Engineer: The target is a MoaD/ThiS family protein from a Chloroflexota bacterium.

Target sequence: MEAQTMMVNVRLSADMANILGKPRLTVPLEQDATVADLITILREQHPALQQNLNHVVPIISGHHASPTQQLSAGQEVALLRPIAGG

Starting nanobody sequence: QVQLQESGGGLVQPGGSLRLSCAASGSTSGILNRGWYRQVPGKERELVATISNSGRKRFADSARGRFTISRGNAKNTVYLQMNNLKPEDTAVYYCWSLYDSIYFGETWGQGTQVTVSS

In silico complex, binder last:
Amino acid sequence: MEAQTMMVNVRLSADMANILGKPRLTVPLEQDATVADLITILREQHPALQQNLNHVVPIISGHHASPTQQLSAGQEVALLRPIAGG
Amino acid sequence: QVQLQESGGGLVQPGGSLRLSCAASGSTSGILNRGWYRQVPGKERELVATISNSGRKRFADSARGRFTISRGNAKNTVYLQMNNLKPEDTAVYYCWSLYDSIYFGETWGQGTQVTVSS
């Protein structure tokens, strides 16, 4: 059985959304892909975001997602900037 | 913090092979995906290959079929086996790691020169 592709939705923080000109992406991933895999693929597919992606907090269903957490088809992953006091 | 050190670069004739190594030291418990990028002067770094925590491998189109990536678990070392090298593979090769800290971060090695000369 060949690996199947699943589609995951990404909500970008304002800085990344401005760079790409859109607030959201749909990313094809292999089955069993993790949050870390998503970040790696985004860096590959969108080199202009590489520095922004160095400082993100992934949120799934309102919770901080573990980097090793596996993703499911149709999930939304929000990539937010770390919380700052200002 | 995590430090990465590449080795194995050098001069090789077209069609030849090289094996690059990347040793990680320091606070290695947060290391996630590992990989290799390369950079030709005047151009952006480009992905060559990655390996995930679970061992899933990805390759740039230019590397697929010629390069393999592997991991030595006990030594925190990642390897890039490069076969059938071509002049266009000439670049500085950088080891890369994604890691878990307060937020996602990355770290880079100092780079090792690979030169493929006819």

Analyst: Every structure and binding outcome here comes from computation, not from experiment.

Engineer: Numbering sequentially along each chain, the first round changes the nanobody's CDR1: L to Y at position 32 and N to A at position 33. Is that enhancing, neutral or detrimental?

Analyst: Strongly detrimental, by prediction. In the starting design, L32 rests against the target's A36 and P67, while N33 touches A36 and hydrogen bonds to the target's D37 and T40. The variant has no reliable bound structure. Alanine cannot make those side-chain bonds and tyrosine may crowd the site, but this round cannot separate the two effects.

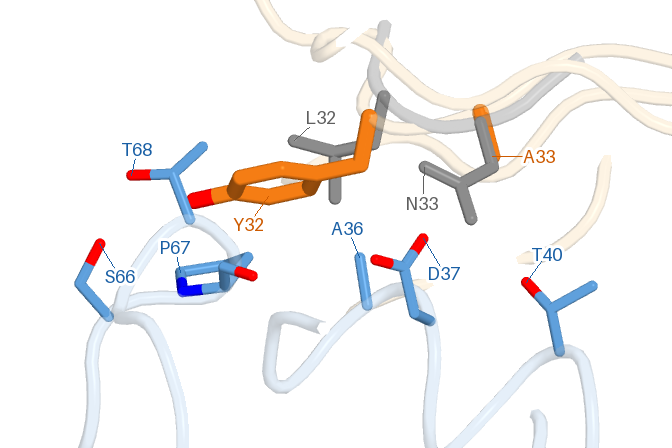
L to Y at position 32 and N to A at position 33, overlaid on the parent's pose near target A36, D37, T40 and P67, with old side chains gray, new ones orange and target residues blue. Dashes in these pictures mark polar contacts in a single prediction; some don't hold up in repeat predictions, and the text doesn't count them.

Engineer: Does R to K at position 56, in CDR2, help or hurt?

Analyst: Neither, in the prediction. R56 lies against the target's E30, forms a salt bridge with it and hydrogen bonds to the backbone of target Q31. Lysine keeps only the backbone bond, which suggests the salt bridge contributes little. The starting design remains the parent, the best so far.

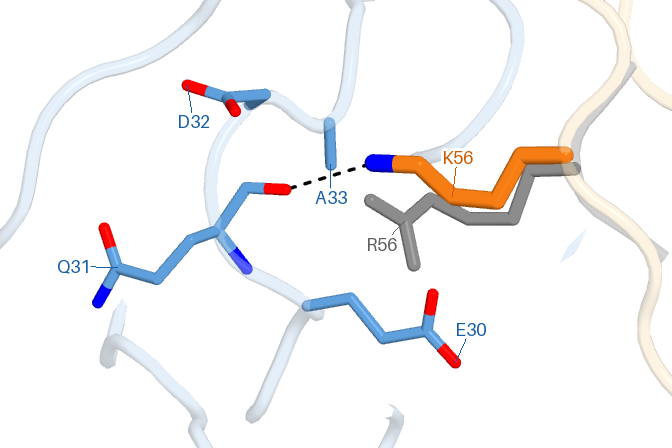
R to K at position 56, beside target E30 and Q31.

Engineer: Does G to S at position 30, in CDR1, improve the fit?

Analyst: No, predicted binding is about the same. Neither residue makes lasting contact with the target, so the added hydroxyl has no evident partner there. The parent keeps glycine.

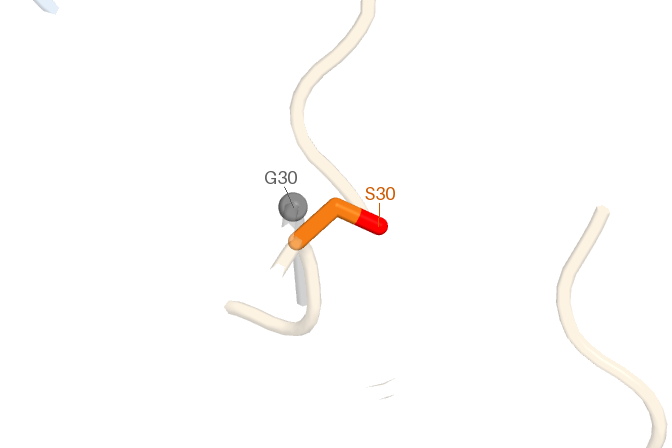
G to S at position 30, with no target residue close enough to draw.

Engineer: In CDR3, what is the expected effect of L to E at position 98 with Y to R at position 103?

Analyst: It is expected to diminish binding greatly. L98 sits against A36 and I39 on a target helix, and Y103 leans on the target's P82. With both replaced, the nanobody cannot be placed with confidence. Putting charges against these nonpolar surfaces probably costs too much lost hydration, though either change could be responsible. Both are dropped.

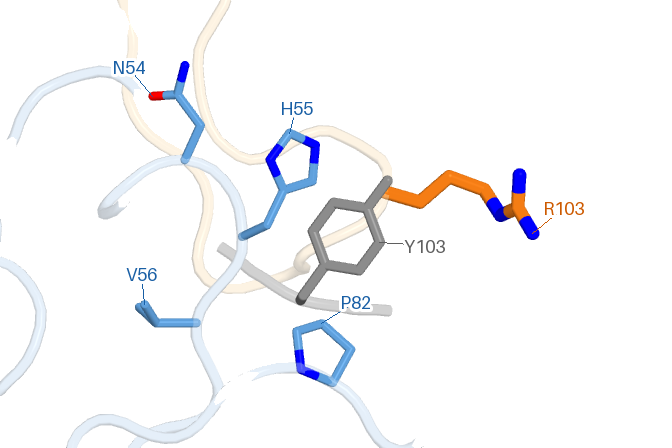
Y to R at position 103, overlaid on the parent's pose near target H55, V56 and P82.

Engineer: How would you classify E to Y at position 106, also in CDR3?

Analyst: Detrimental to predicted affinity. E106 lies against the target's R43 and N54, making a salt bridge with the first and a hydrogen bond with the second. The tyrosine variant's position on the target is uncertain. A bulky ring may be a poor match for this polar spot, and the parent keeps glutamate.

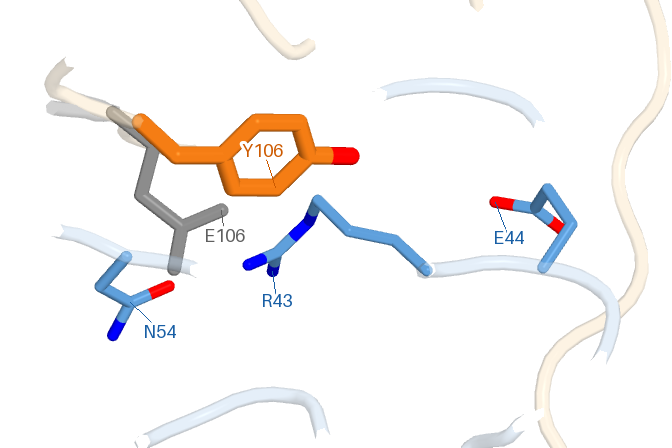
E to Y at position 106, near target R43, E44 and N54.

Engineer: Does N to Y at position 33, together with S to G at position 54 in CDR2, help or hurt?

Analyst: It is predicted to hurt badly, leaving no dependable binding mode. The nanobody's S54 has no regular target contact, whereas N33 bonds to the target's D37 and T40. That makes the ring at 33 the likelier cause, although glycine could also loosen CDR2. Neither is kept.

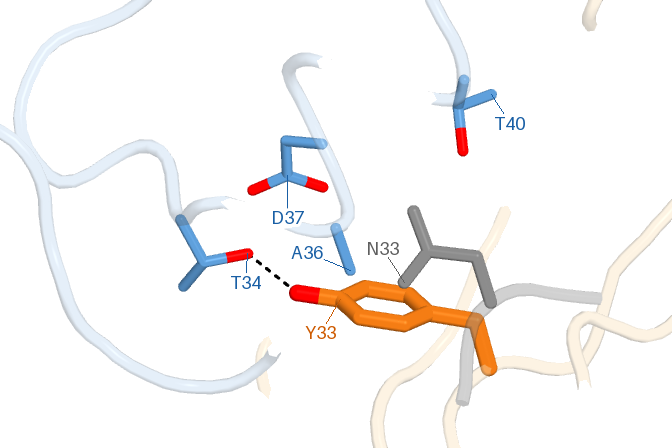
N to Y at position 33, near target A36, D37 and T40.

Engineer: Does L to N at position 32, on its own, improve complementarity?

Analyst: No, modelled binding worsens, and the pose becomes doubtful. Leucine covers the target's A36 and P67, whose side chains offer no hydrogen bonds to an amide. Asparagine is similar in size, so the loss probably reflects polarity more than bulk. Leucine stays.

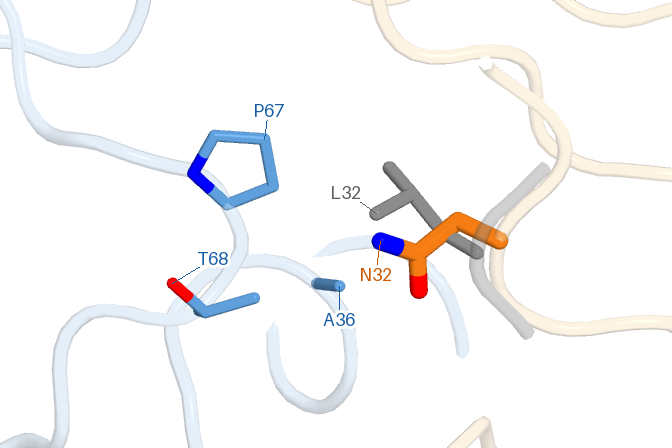
L to N at position 32, near target A36, P67 and T68.

Engineer: What should I expect from Y to G at position 103 with E to D at position 106?

Analyst: Essentially no effect on predicted binding. Glycine gives up the contact with target P82 and only grazes H55 and V56. Aspartate keeps the salt bridge to target R43 but loses N54. Meanwhile the nanobody's F104 gains a backbone hydrogen bond with target H55, which may offset the losses. The ring at 103 seems dispensable in this combination, but the parent is unchanged.

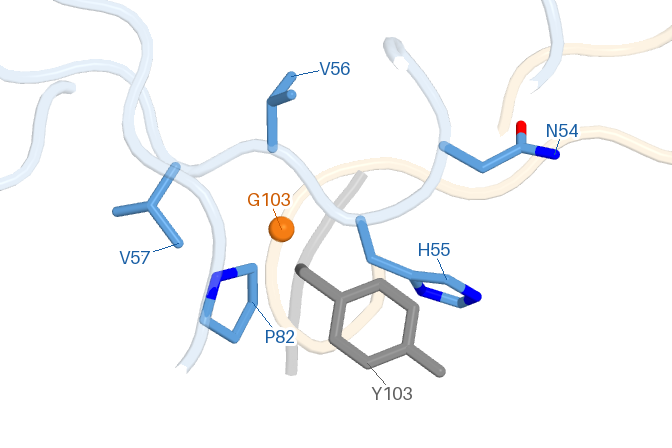
Y to G at position 103, near target H55, V56 and P82.

Engineer: Is N to S at position 33 enhancing, neutral or detrimental?

Analyst: Severely detrimental, as computed, with no trustworthy complex. This change isolates position 33. Serine is polar too, but it is shorter and probably cannot bridge the target's D37 and T40 as the asparagine amide does. Reach and geometry appear to matter, so N33 stays.

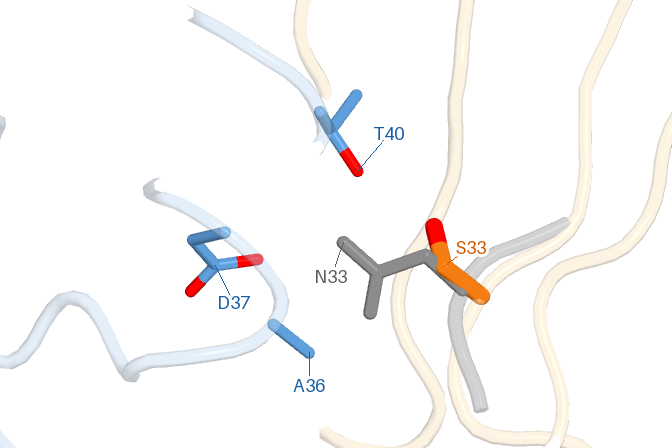
N to S at position 33, near target A36, D37 and T40.

Engineer: Take S to R at position 52 in CDR2 and F to Q at position 104 in CDR3. Do they help or hurt?

Analyst: They hurt greatly in the prediction, and no clear pose emerges. S52 only brushes the target's D37. F104, however, nestles among the target's V35, A36, I39, V56, P58 and P67, and pairs its backbone with V56. Glutamine would probably fill that hydrophobic pocket poorly, though a long arginine at 52 may add trouble of its own. Both are discarded.

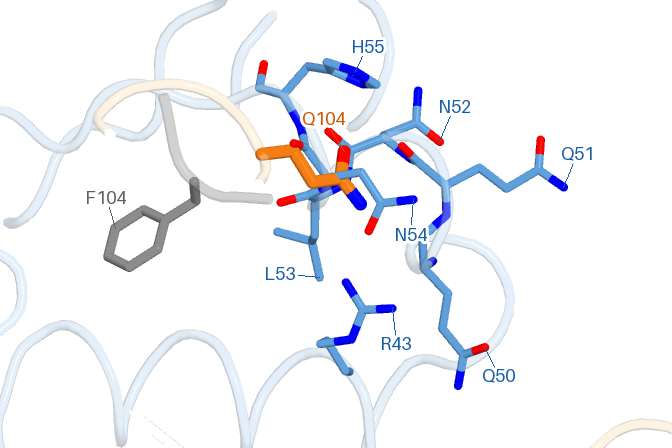
F to Q at position 104, overlaid on the parent's pose, with target R43, L53, N54 and H55 among the residues drawn.

Engineer: Does G to I at position 105, with E to T at position 106, improve the fit?

Analyst: Yes, predicted binding improves greatly. G105 hardly reaches the target's N54, whereas isoleucine settles against target H55. Threonine stays in contact with R43 and N54, trading the salt bridge for a hydrogen bond to R43 and pairing its backbone with N54. The nanobody's framework joins in: Y37 and W108 now meet R43, and W108 hydrogen bonds to N54.

Both new residues are beta-branched and favor an extended backbone, which may help CDR3 lie along the target. The credit belongs to the pair, and this variant becomes the parent.

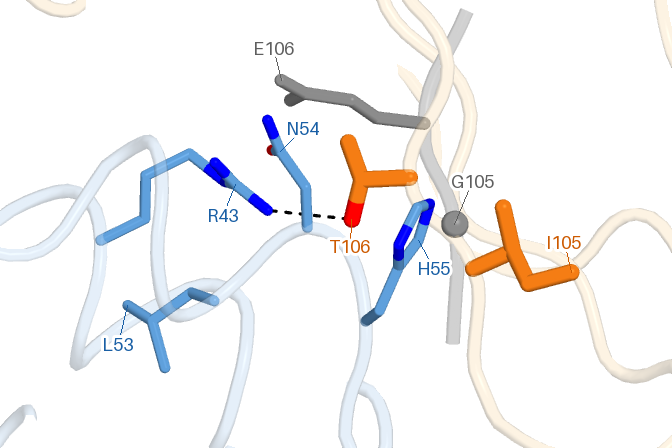
G to I at position 105 and E to T at position 106, beside target R43, N54 and H55.

Engineer: What is the expected effect of R to M at position 34, in CDR1?

Analyst: It is expected to weaken binding. Neither residue keeps in touch with the target, and the nanobody's Y103 even gains a hydrogen bond to target H55, so the contacts do not explain the loss. The parent retains R34.

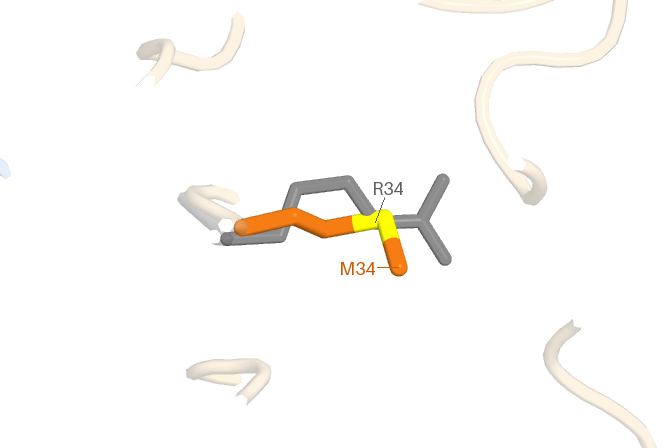
R to M at position 34, with no target residue close enough to draw.

Engineer: How do you classify S to D at position 52 with R to K at position 58, both in CDR2?

Analyst: Highly detrimental, by prediction, and the binding mode is unresolved. Aspartate puts a negative charge where S52 skims the target's D37, inviting repulsion. R58 lies on the target's I41 and forms a salt bridge with E44, an arrangement lysine may not reproduce despite its charge. Either could account for the result, and neither carries forward.

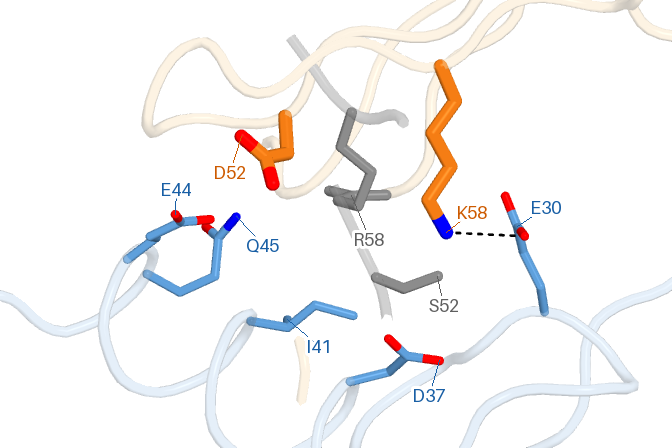
S to D at position 52 and R to K at position 58, near target D37, I41 and E44.

Engineer: Does D to I at position 100, in CDR3, help or hurt?

Analyst: It helps, according to the prediction. Both residues rest on the target's P67, so the partner stays the same while the chemistry changes. A hydrocarbon side chain probably suits the proline ring better than a carboxylate that prefers water. I100 enters the parent.

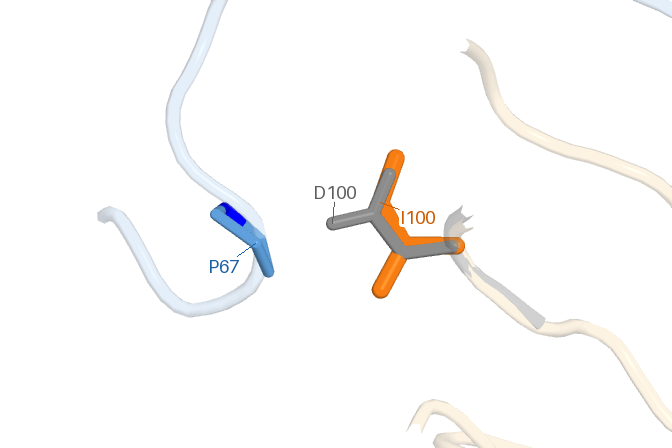
D to I at position 100, beside target P67.

Engineer: Does I to V at position 100, with I to S at position 102, improve complementarity?

Analyst: Yes, computed binding improves. Valine keeps the nonpolar contact with target P67. Position 102 makes no sustained target contact with either residue, and the nanobody's Y103 gains contact with target V56. The smaller side chains may let the loop settle closer, but their separate contributions are unknown. Both join the parent.

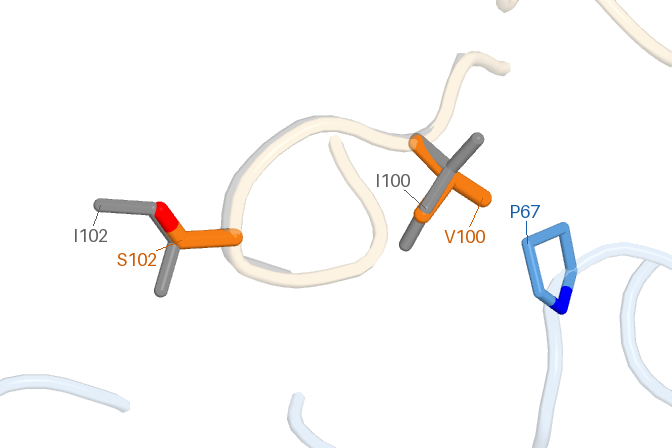
I to V at position 100 and I to S at position 102, with target P67.

Engineer: What do you expect from N to Y at position 33 with R to N at position 56?

Analyst: A large drop in predicted binding, without a credible pose. Tyrosine again removes the amide that bonds to the target's D37 and T40. In this parent, R56 forms salt bridges with both target E30 and D37, which neutral asparagine cannot do. The result agrees with the other replacements of N33, though position 56 may contribute. Neither change is adopted.

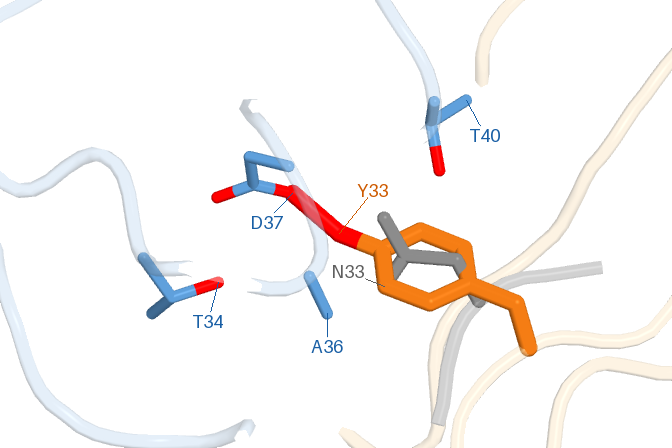
N to Y at position 33, near target T34, A36, D37 and T40.

Engineer: Which design is best overall?

Analyst: The one carrying V100, S102, I105 and T106, all in CDR3. It is predicted to bind far better than the start, and its interface is modelled with confidence.

Final sequence: QVQLQESGGGLVQPGGSLRLSCAASGSTSGILNRGWYRQVPGKERELVATISNSGRKRFADSARGRFTISRGNAKNTVYLQMNNLKPEDTAVYYCWSLYVSSYFITTWGQGTQVTVSS

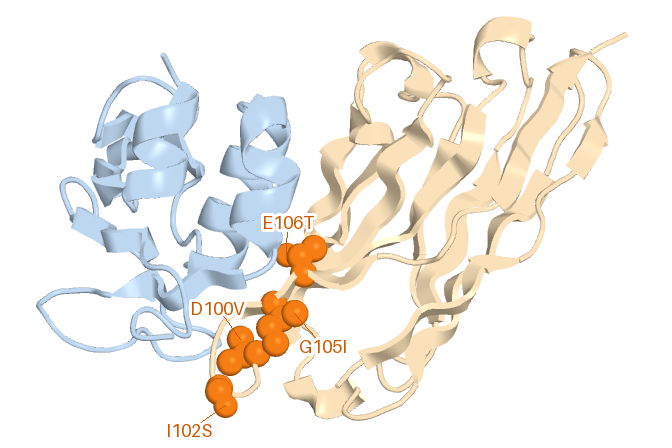
The whole final complex, with the target pale blue, the nanobody pale orange and side chains that differ from the start as orange spheres.

Engineer: What does this target want from a binder?

Analyst: The predictions favor nonpolar cover for the target surface around A36, I39 and P67. The binder supplies it with F104 in the pocket, L32 and L98 against the helix, and valine or isoleucine at 100. Beside that patch, they favor asparagine at binder position 33, bonding to target D37 and T40.

Along the target's N54 to V56, they favor backbone pairing through binder F104 and T106, with I105 against target H55 and framework Y37 and W108 against target R43. Binder R56 and R58 meet the acidic E30, D37 and E44 of the target, although lysine is tolerated at 56.

They argue against replacing the binder's N33 or R34, putting a polar residue at 32, or placing a bulky ring at 106. Charge at 98 or 52 and a polar residue at 104 also look risky, though those appear only in paired changes.